The starting design is a 120-residue nanobody set against the FDX-ACB domain of the phenylalanine--tRNA ligase beta subunit from Syntrophus aciditrophicus. Every structure and binding change here is a computational prediction, unconfirmed by measurement.

Target sequence: SRYPESSRDVAFVIDQDVEADGMLNIALNAREELLENVCIFDVYAGAGVPEGKKSLGLRFTYRSYSATLTDDEVSRVHSKIVQRIIDQTGARVR

Starting nanobody: QVQLQESGGGLVQAGGSLRLSCAASGSISSDNAMGWYRQAPGKQRELVAAINIEGDTIYANSVKGRFTISRDNAANTVYLQMNSLKPEDTAVYYCNVNIRAEEYKTDQYWGQGTQVTVSS

Modelled complex:
């Protein structure tokens, strides 16, 4: 694409038995054209994370093929995707 | 800048093993996460495994028990030991590195990919 990408980083606190690939797939299966990829930027299960939980940092990369992305457009799509993850996994955003 | 080079792919029969390596060159801060993702033709790129600097790991459900991610922090190299390979594991495997550049910024890097083909 000739337009710059935009990214958002979110840390989720999830139960230890929630499958990480399942979380990434929830985002990808929303089939949002603006969402280019999702990857893990952090994995943590140490101090400050409740017993039986883990923290997973996800980076969401957004790209448009038609115009420079507006913050409002990315934020709307991003909020939908984050809410989809919360609804399907019970994740809490940190 | 960081450059990533994957190696270790190839053709293997089902049930076999391969070990992938990804060497990161350039200036890399200690606050980083490394991982492996794969993409089969006509499919979206999907997580295989990820590991942070402390050695905490996460695996895709489909590879748990068969694949092991590890890293050599002195060499800035991440490995994927793939055992009990199945035809479904056939894909291009990509190394990914996320480096914390500032308080809430991470720089993301991808390798060029290495082909893994598992035949029946």
């Amino acid at each position: 694409s000739r337009y710059p990408e935009s990214s958002r980083d979110v840390a989720f606190v999830i139960d230890q038995d929630v499958e990480a690939d399942g979380m990434l797939n929830i985002a990808l299966n929303a089939r949002e054209e603006l969402l280019e990829n999702v990857c893990i930027f952090d994995v943590y299960a140490g101090a400050g994370v409740p017993e039986g939980k883990k923290s997973l940092g996800l980076r969401f990369t957004y790209r448009s093929y038609s115009a420079t992305l507006t913050d409002d457009e990315v934020s709307r799509v991003h909020s939908k995707i984050v809410q989809r993850i919360i609804d399907q996994t019970g994740a809490r955003v940190r | 800048q960081v450059q990533l080079q994957e190696s270790g792919g190839g053709l293997v029969q089902a049930g076999g093993s391969l070990r992938l390596s990804c060497a990161a060159s350039g200036s890399i801060s200690s606050d980083n996460a490394m991982g492996w993702y794969r993409q089969a033709p006509g499919k979206q790129r999907e997580l295989v495994a990820a590991i942070n600097i402390e050695g905490d790991t996460i695996y895709a459900n489909s590879v748990k028990g068969r694949f092991t991610i590890s890293r050599d922090n002195a060499a800035n190299t991440v490995y994927l030991q793939m055992n009990s390979l199945k035809p479904e594991d056939t894909a291009v495997y990509y190394c990914n590195v996320n480096i914390r550049a500032e308080e809430y910024k991470t720089d993301q890097y991808w390798g060029q990919g290495t082909q893994v083909t598992v035949s029946s």

Residues are numbered sequentially along each chain, not by an antibody scheme. The nanobody lies along a target strand, where its Tyr37 and Asn98 hydrogen-bond to the backbone of target Ile40, and its Asn52 to that of target Val43. Its Leu47 and Ala50 rest on target Ile40, while its Ala33 and Asn98 meet target Phe41. Farther out, framework residues reach target Glu19, Asp21 and Arg31, and CDR3 runs past target Arg59.

## Candidate 1: p.Ile58Trp

The binder bearing p.Ile58Trp is predicted to stick far worse than the starting design. Ile58, in CDR2, leans on Ala20 in a target helix. With tryptophan there is no reliable pose, perhaps because the large ring cannot fit where isoleucine sits.

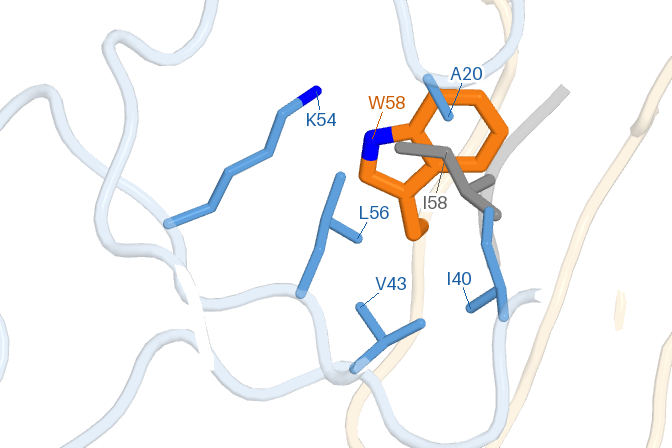
Close-up of p.Ile58Trp, with the old side chain gray, the new one orange, and target residues including Ala20, Ile40 and Val43 blue. These views use one predicted model apiece and draw its polar contacts as dashes; the text counts only contacts that most of the models share.

## Candidate 2: p.Asn96Phe

If p.Asn96Phe is introduced, the target is expected to find the nanobody a much looser partner. Asn96, at the base of CDR3, only grazes target Cys39 and Ile40. Phenylalanine leaves the placement of the binder uncertain, suggesting that light contact need not mean spare room.

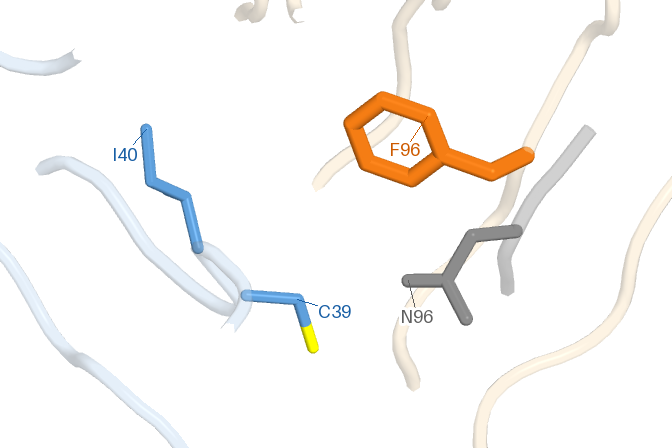
Mutation p.Asn96Phe beside target Cys39 and Ile40.

## Candidate 3: p.Asn52Phe

With p.Asn52Phe installed, the model gives a far inferior binder. Asn52 in CDR2 hydrogen-bonds to the backbone of target Val43, which a phenyl ring cannot do. No convincing pose emerges, plausibly because that bond is gone.

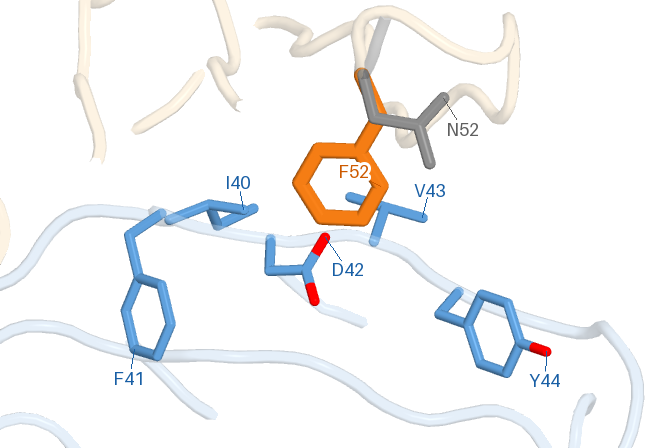
The p.Asn52Phe variant laid onto the earlier pose, with target Ile40 through Tyr44.

## Candidate 4: p.Asp56Tyr

The binder bearing p.Asp56Tyr is predicted to stick better than the starting design. Aspartate at this CDR2 position hardly reaches target Val43 and Ala45, whereas tyrosine lies against both, and binder Asn52 also settles onto that valine. An aromatic ring probably suits this nonpolar patch better than a short, charged side chain. This becomes the current lead.

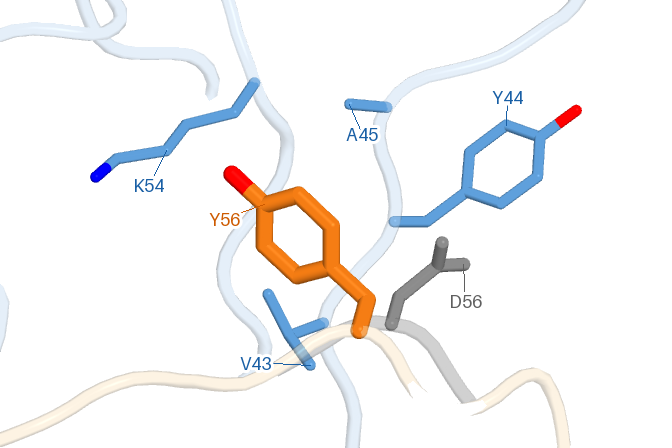
Mutation p.Asp56Tyr with target Val43, Tyr44, Ala45 and Lys54.

## Candidate 5: p.Ser29Phe

If p.Ser29Phe is added, the predicted partnership is about unchanged. Neither serine nor phenylalanine at this CDR1 position keeps in contact with the target, and the mutation is not retained.

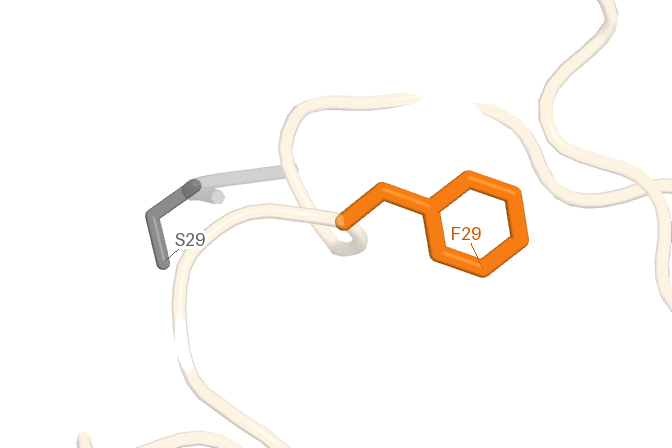
Mutation p.Ser29Phe, with the old binder laid onto the new pose and no target residue close enough to draw.

## Candidate 6: p.Asn98Asp

With p.Asn98Asp installed, the binder is computed to be far inferior to the current lead. Asn98 in CDR3 bonds to the backbone of target Ile40 and rests on target Phe41, but the variant has no dependable pose. Aspartate is similar in shape yet lacks the amide's hydrogen-bond donor, a likely reason for the loss.

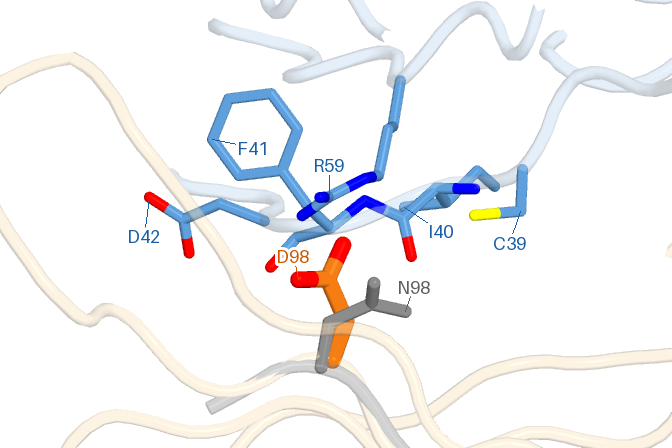
The p.Asn98Asp variant laid onto the earlier pose, near target Ile40, Phe41 and Arg59.

## Candidate 7: p.Asn52Val

The binder bearing p.Asn52Val is expected to stick worse than the current lead. The bond to target Val43 disappears and the pose shifts, putting the new valine against target Ile26 and Gln88. Binder Leu47, Ala50 and Ile58 each lose packing, which suggests that Asn52 helps hold the whole interface in register.

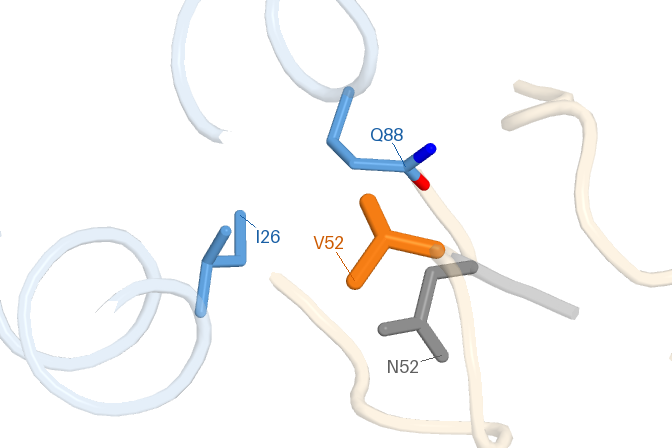
Mutation p.Asn52Val with target Ile26 and Gln88, the old binder laid onto the new pose.

## Candidate 8: p.Ala33Pro

If p.Ala33Pro is built in, the target gets a roughly unchanged partner in the model. In the current lead, Ala33 of CDR1 only skims target Ile40, Phe41 and Asp42, and proline presses on the latter two. Contacts elsewhere are reshuffled: binder Gln108 gains a hydrogen bond to target Thr61, for instance, while binder Ala50 loses its packing against target Ile40. Gains and losses may cancel, and alanine stays.

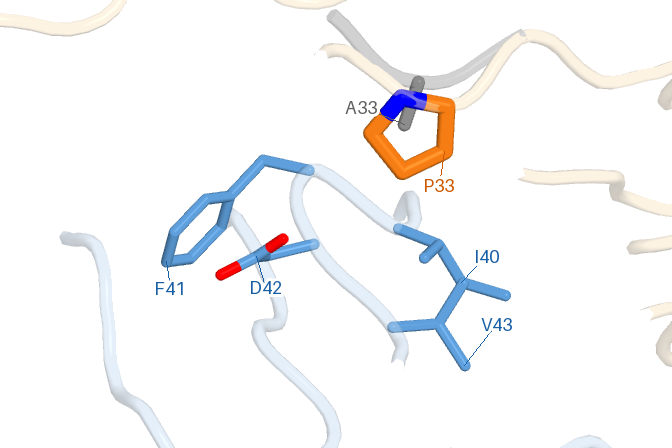
Mutation p.Ala33Pro against target Ile40 through Val43.

## Candidate 9: p.Asn52Gln and p.Tyr56His

With p.Asn52Gln and p.Tyr56His installed, the prediction is a far inferior binder. Neither new residue holds on to the target, so the bond to target Val43 and the packing on target Val43 and Ala45 vanish. Glutamine may be too long and histidine too polar, but their effects cannot be separated here.

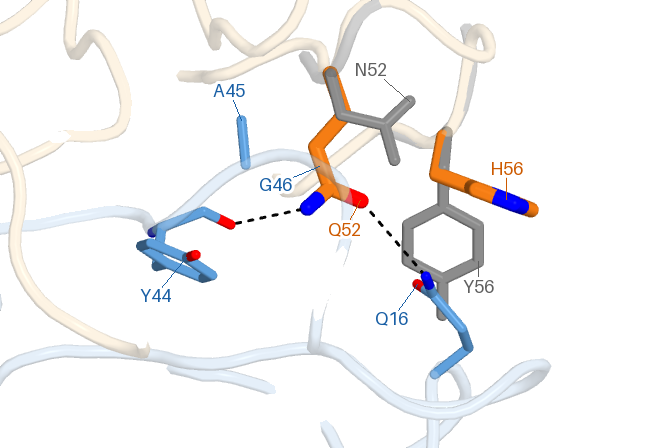
Mutations p.Asn52Gln and p.Tyr56His near target Gln16, Tyr44, Ala45 and Gly46, the old binder laid onto the new pose.

## Candidate 10: p.Asp107Tyr

The binder bearing p.Asp107Tyr is predicted to stick about as well as the current lead. Both side chains at this CDR3 position merely brush target Arg59, so the ring seems to add little and is not kept.

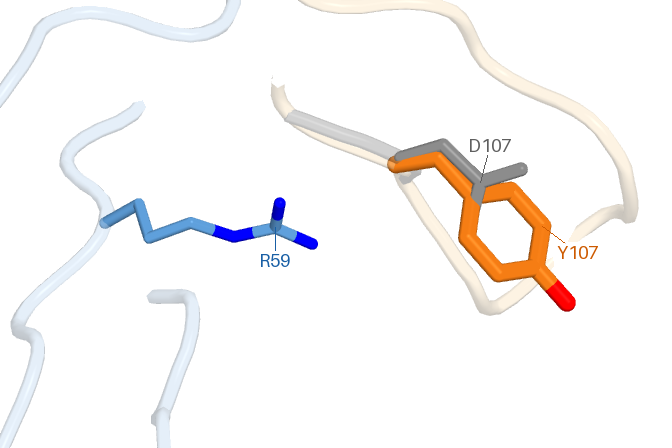
Mutation p.Asp107Tyr beside target Arg59.

## Candidate 11: p.Ala33Val

If p.Ala33Val is introduced, the target is expected to find a much tighter partner. Valine turns alanine's glancing touch into packing against target Phe41 and Asp42. Binder Ile58 gains contact with target Ile40, although binder Leu47 and Ala50 lose some packing and binder Asp31 comes near the like-charged target Asp42.

A small branched side chain probably fills this space well. Proline reaches the same residues without benefit, so contacts alone do not explain the gain, and shape or backbone geometry may matter. The current lead now carries Val33 and Tyr56.

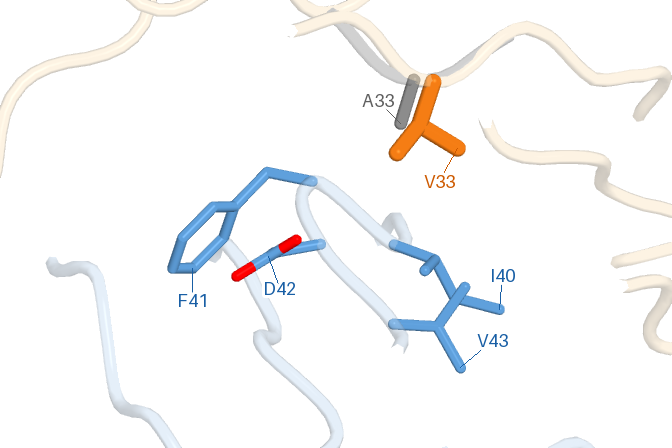
Mutation p.Ala33Val against target Ile40 through Val43.

## Candidate 12: p.Asp107Pro

With p.Asp107Pro installed, the modelled binder is about equivalent. Proline rests on target Arg59 and bonds to it through the backbone, where aspartate barely reaches, and binder Asn98 gains a bond to the same arginine. However, binder Thr106 loses its own bond there and its contact with target Phe41. This looks like an even trade, and Asp107 stays.

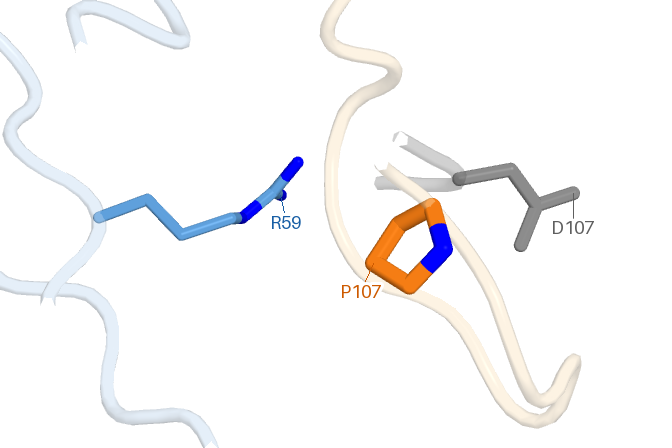
Mutation p.Asp107Pro beside target Arg59.

## Candidate 13: p.Asn98Asp

The binder bearing p.Asn98Asp, now alongside Val33, is predicted to stick far worse than the current lead. Aspartate lies against target Ile40 and Phe41 and forms a salt bridge with target Arg59, but the bond to the Ile40 backbone is lost, as are binder Thr106's contacts. The charge pair apparently cannot make up for them.

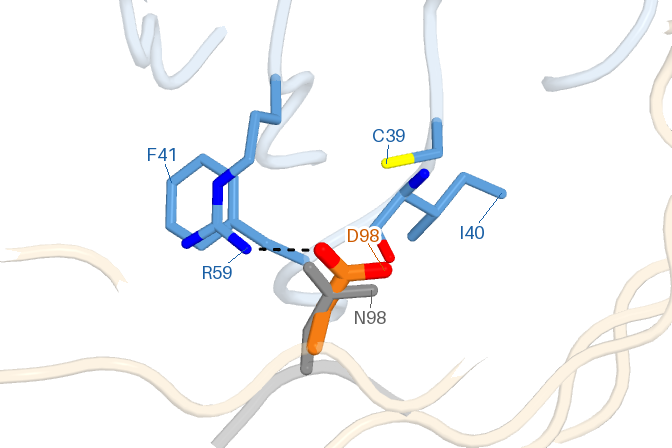
Mutation p.Asn98Asp with target Cys39, Ile40, Phe41 and Arg59.

## Candidate 14: p.Ile99Val

If p.Ile99Val is made, the target is expected to notice little difference. This CDR3 position has no lasting target contact with either side chain, and the current lead stands.

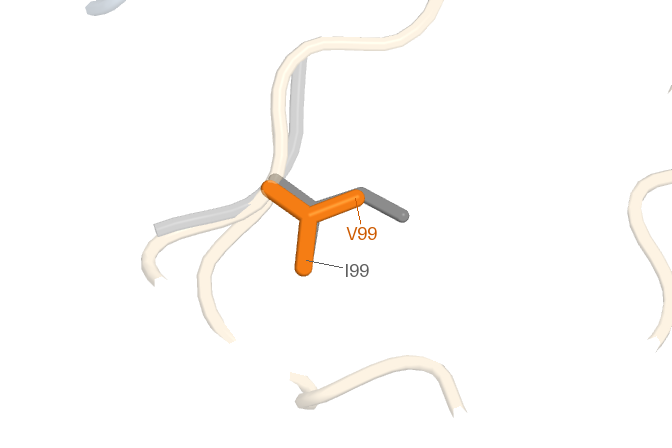
Mutation p.Ile99Val, with no target residue close enough to draw.

## Candidate 15: p.Ser29Phe

With p.Ser29Phe installed alongside Val33, the binder is computed to be roughly equivalent. Position 29 still does not engage the target. Binder Asp31 no longer sits near target Asp42, but this brings no clear benefit, and serine stays.

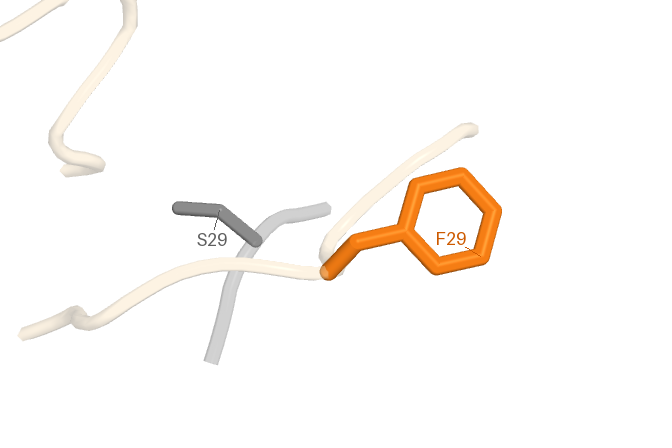
Mutation p.Ser29Phe, with no target residue within drawing range.

## Candidate 16: p.Tyr56Asp

The binder bearing the reversion p.Tyr56Asp is predicted to stick worse than the current lead. Tyrosine's packing on target Val43 dwindles to a light touch, and new contacts from binder Val33, Ala50 and Ile58 do not compensate. The ring appears to matter even with Val33 present, and it stays.

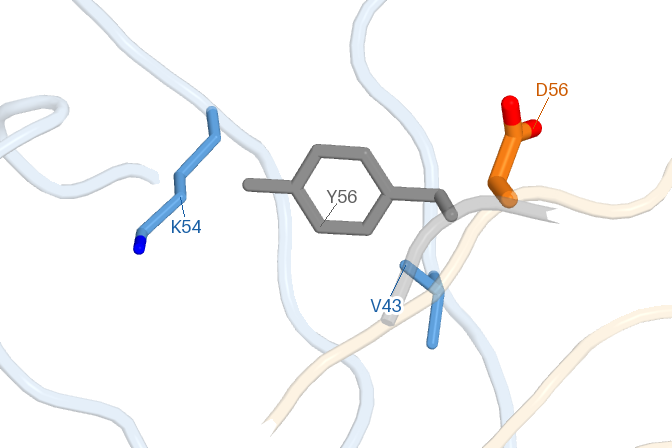
Mutation p.Tyr56Asp with target Val43 and Lys54.

## Candidate 17: p.Ala50Val and p.Lys105Arg

If p.Ala50Val and p.Lys105Arg are engineered in together, the target is expected to find a tighter partner. In CDR2, Val50 sits against target Ile40, which alanine scarcely reaches in the current lead. In CDR3, neither lysine nor arginine at 105 makes sustained contact. Better hydrophobic packing is a plausible explanation, though neither mutation is tested alone. Both are carried forward.

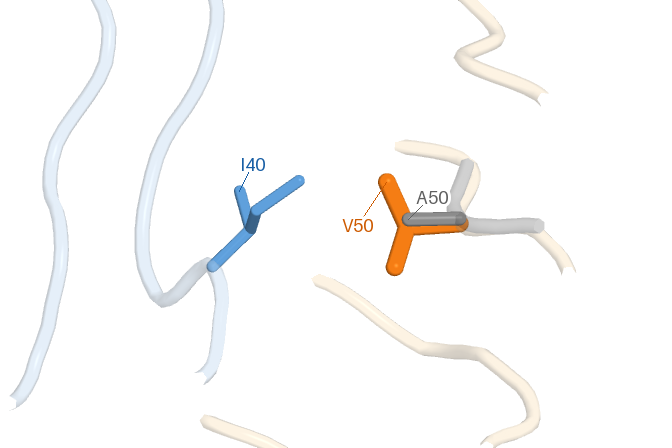
Mutation p.Ala50Val beside target Ile40.

## Candidate 18: p.Asn52Tyr and p.Tyr56Phe

With p.Asn52Tyr and p.Tyr56Phe installed, the binder is predicted to be far inferior. In the current lead, Asn52 bonds to the backbone of target Val43 and Tyr56 leans on that residue, but the variant cannot be placed reliably. Losing the asparagine would fit the other results at 52, although the change at 56 may contribute.

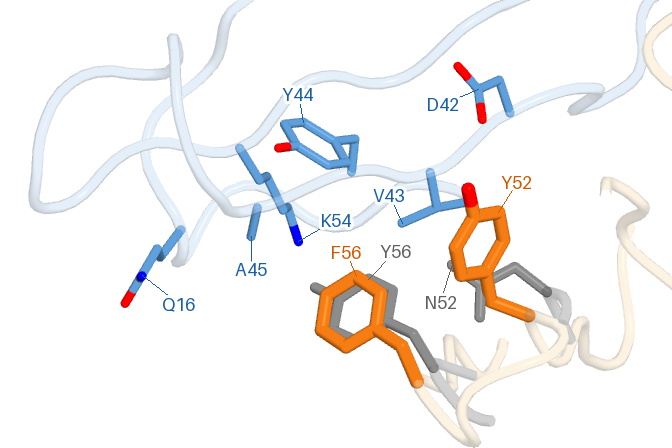
Mutations p.Asn52Tyr and p.Tyr56Phe with target residues including Asp42, Val43, Tyr44 and Ala45.

## The resulting design

The best design overall is candidate 17, which carries p.Ala33Val, p.Ala50Val, p.Asp56Tyr and p.Lys105Arg. It is predicted to bind far better than the start, and its interface is modelled with confidence.

Final nanobody: QVQLQESGGGLVQAGGSLRLSCAASGSISSDNVMGWYRQAPGKQRELVAVINIEGYTIYANSVKGRFTISRDNAANTVYLQMNSLKPEDTAVYYCNVNIRAEEYRTDQYWGQGTQVTVSS

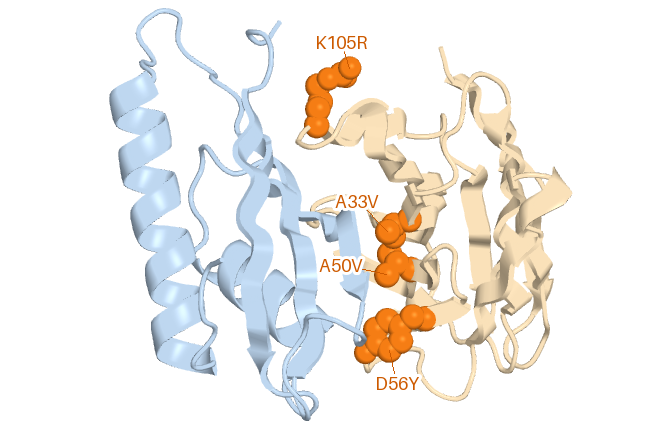
The final complex, with the target pale blue, the binder pale orange and the side chains that differ from the start as orange spheres.

## What this target wants

The predictions favor a binder that hydrogen-bonds to the backbone of target Ile40 and Val43 and covers the nonpolar side chains around them. On the binder, that means asparagine at 52 and 98, valine at 33 against target Phe41, and tyrosine at 56 over target Val43. Valine at 50 is favored too, at least together with Arg105.

Binder Tyr37, Leu47 and Ile58 complete the modelled core. Around it, binder Thr106 and Gln108 hold target Arg59, while binder Lys64 and Arg100 form salt bridges with target Glu19 and Asp42, respectively. Of these supporting positions, only 58 is tested.

The predictions argue against replacing Asn52 or Asn98, even with a close relative, and against bulky rings at binder positions 58 and 96. The substitutions tried at 29, 99 and 107 make little difference. The favored approach is to preserve the bonds to the target's backbone and add well-fitted nonpolar contact beside them.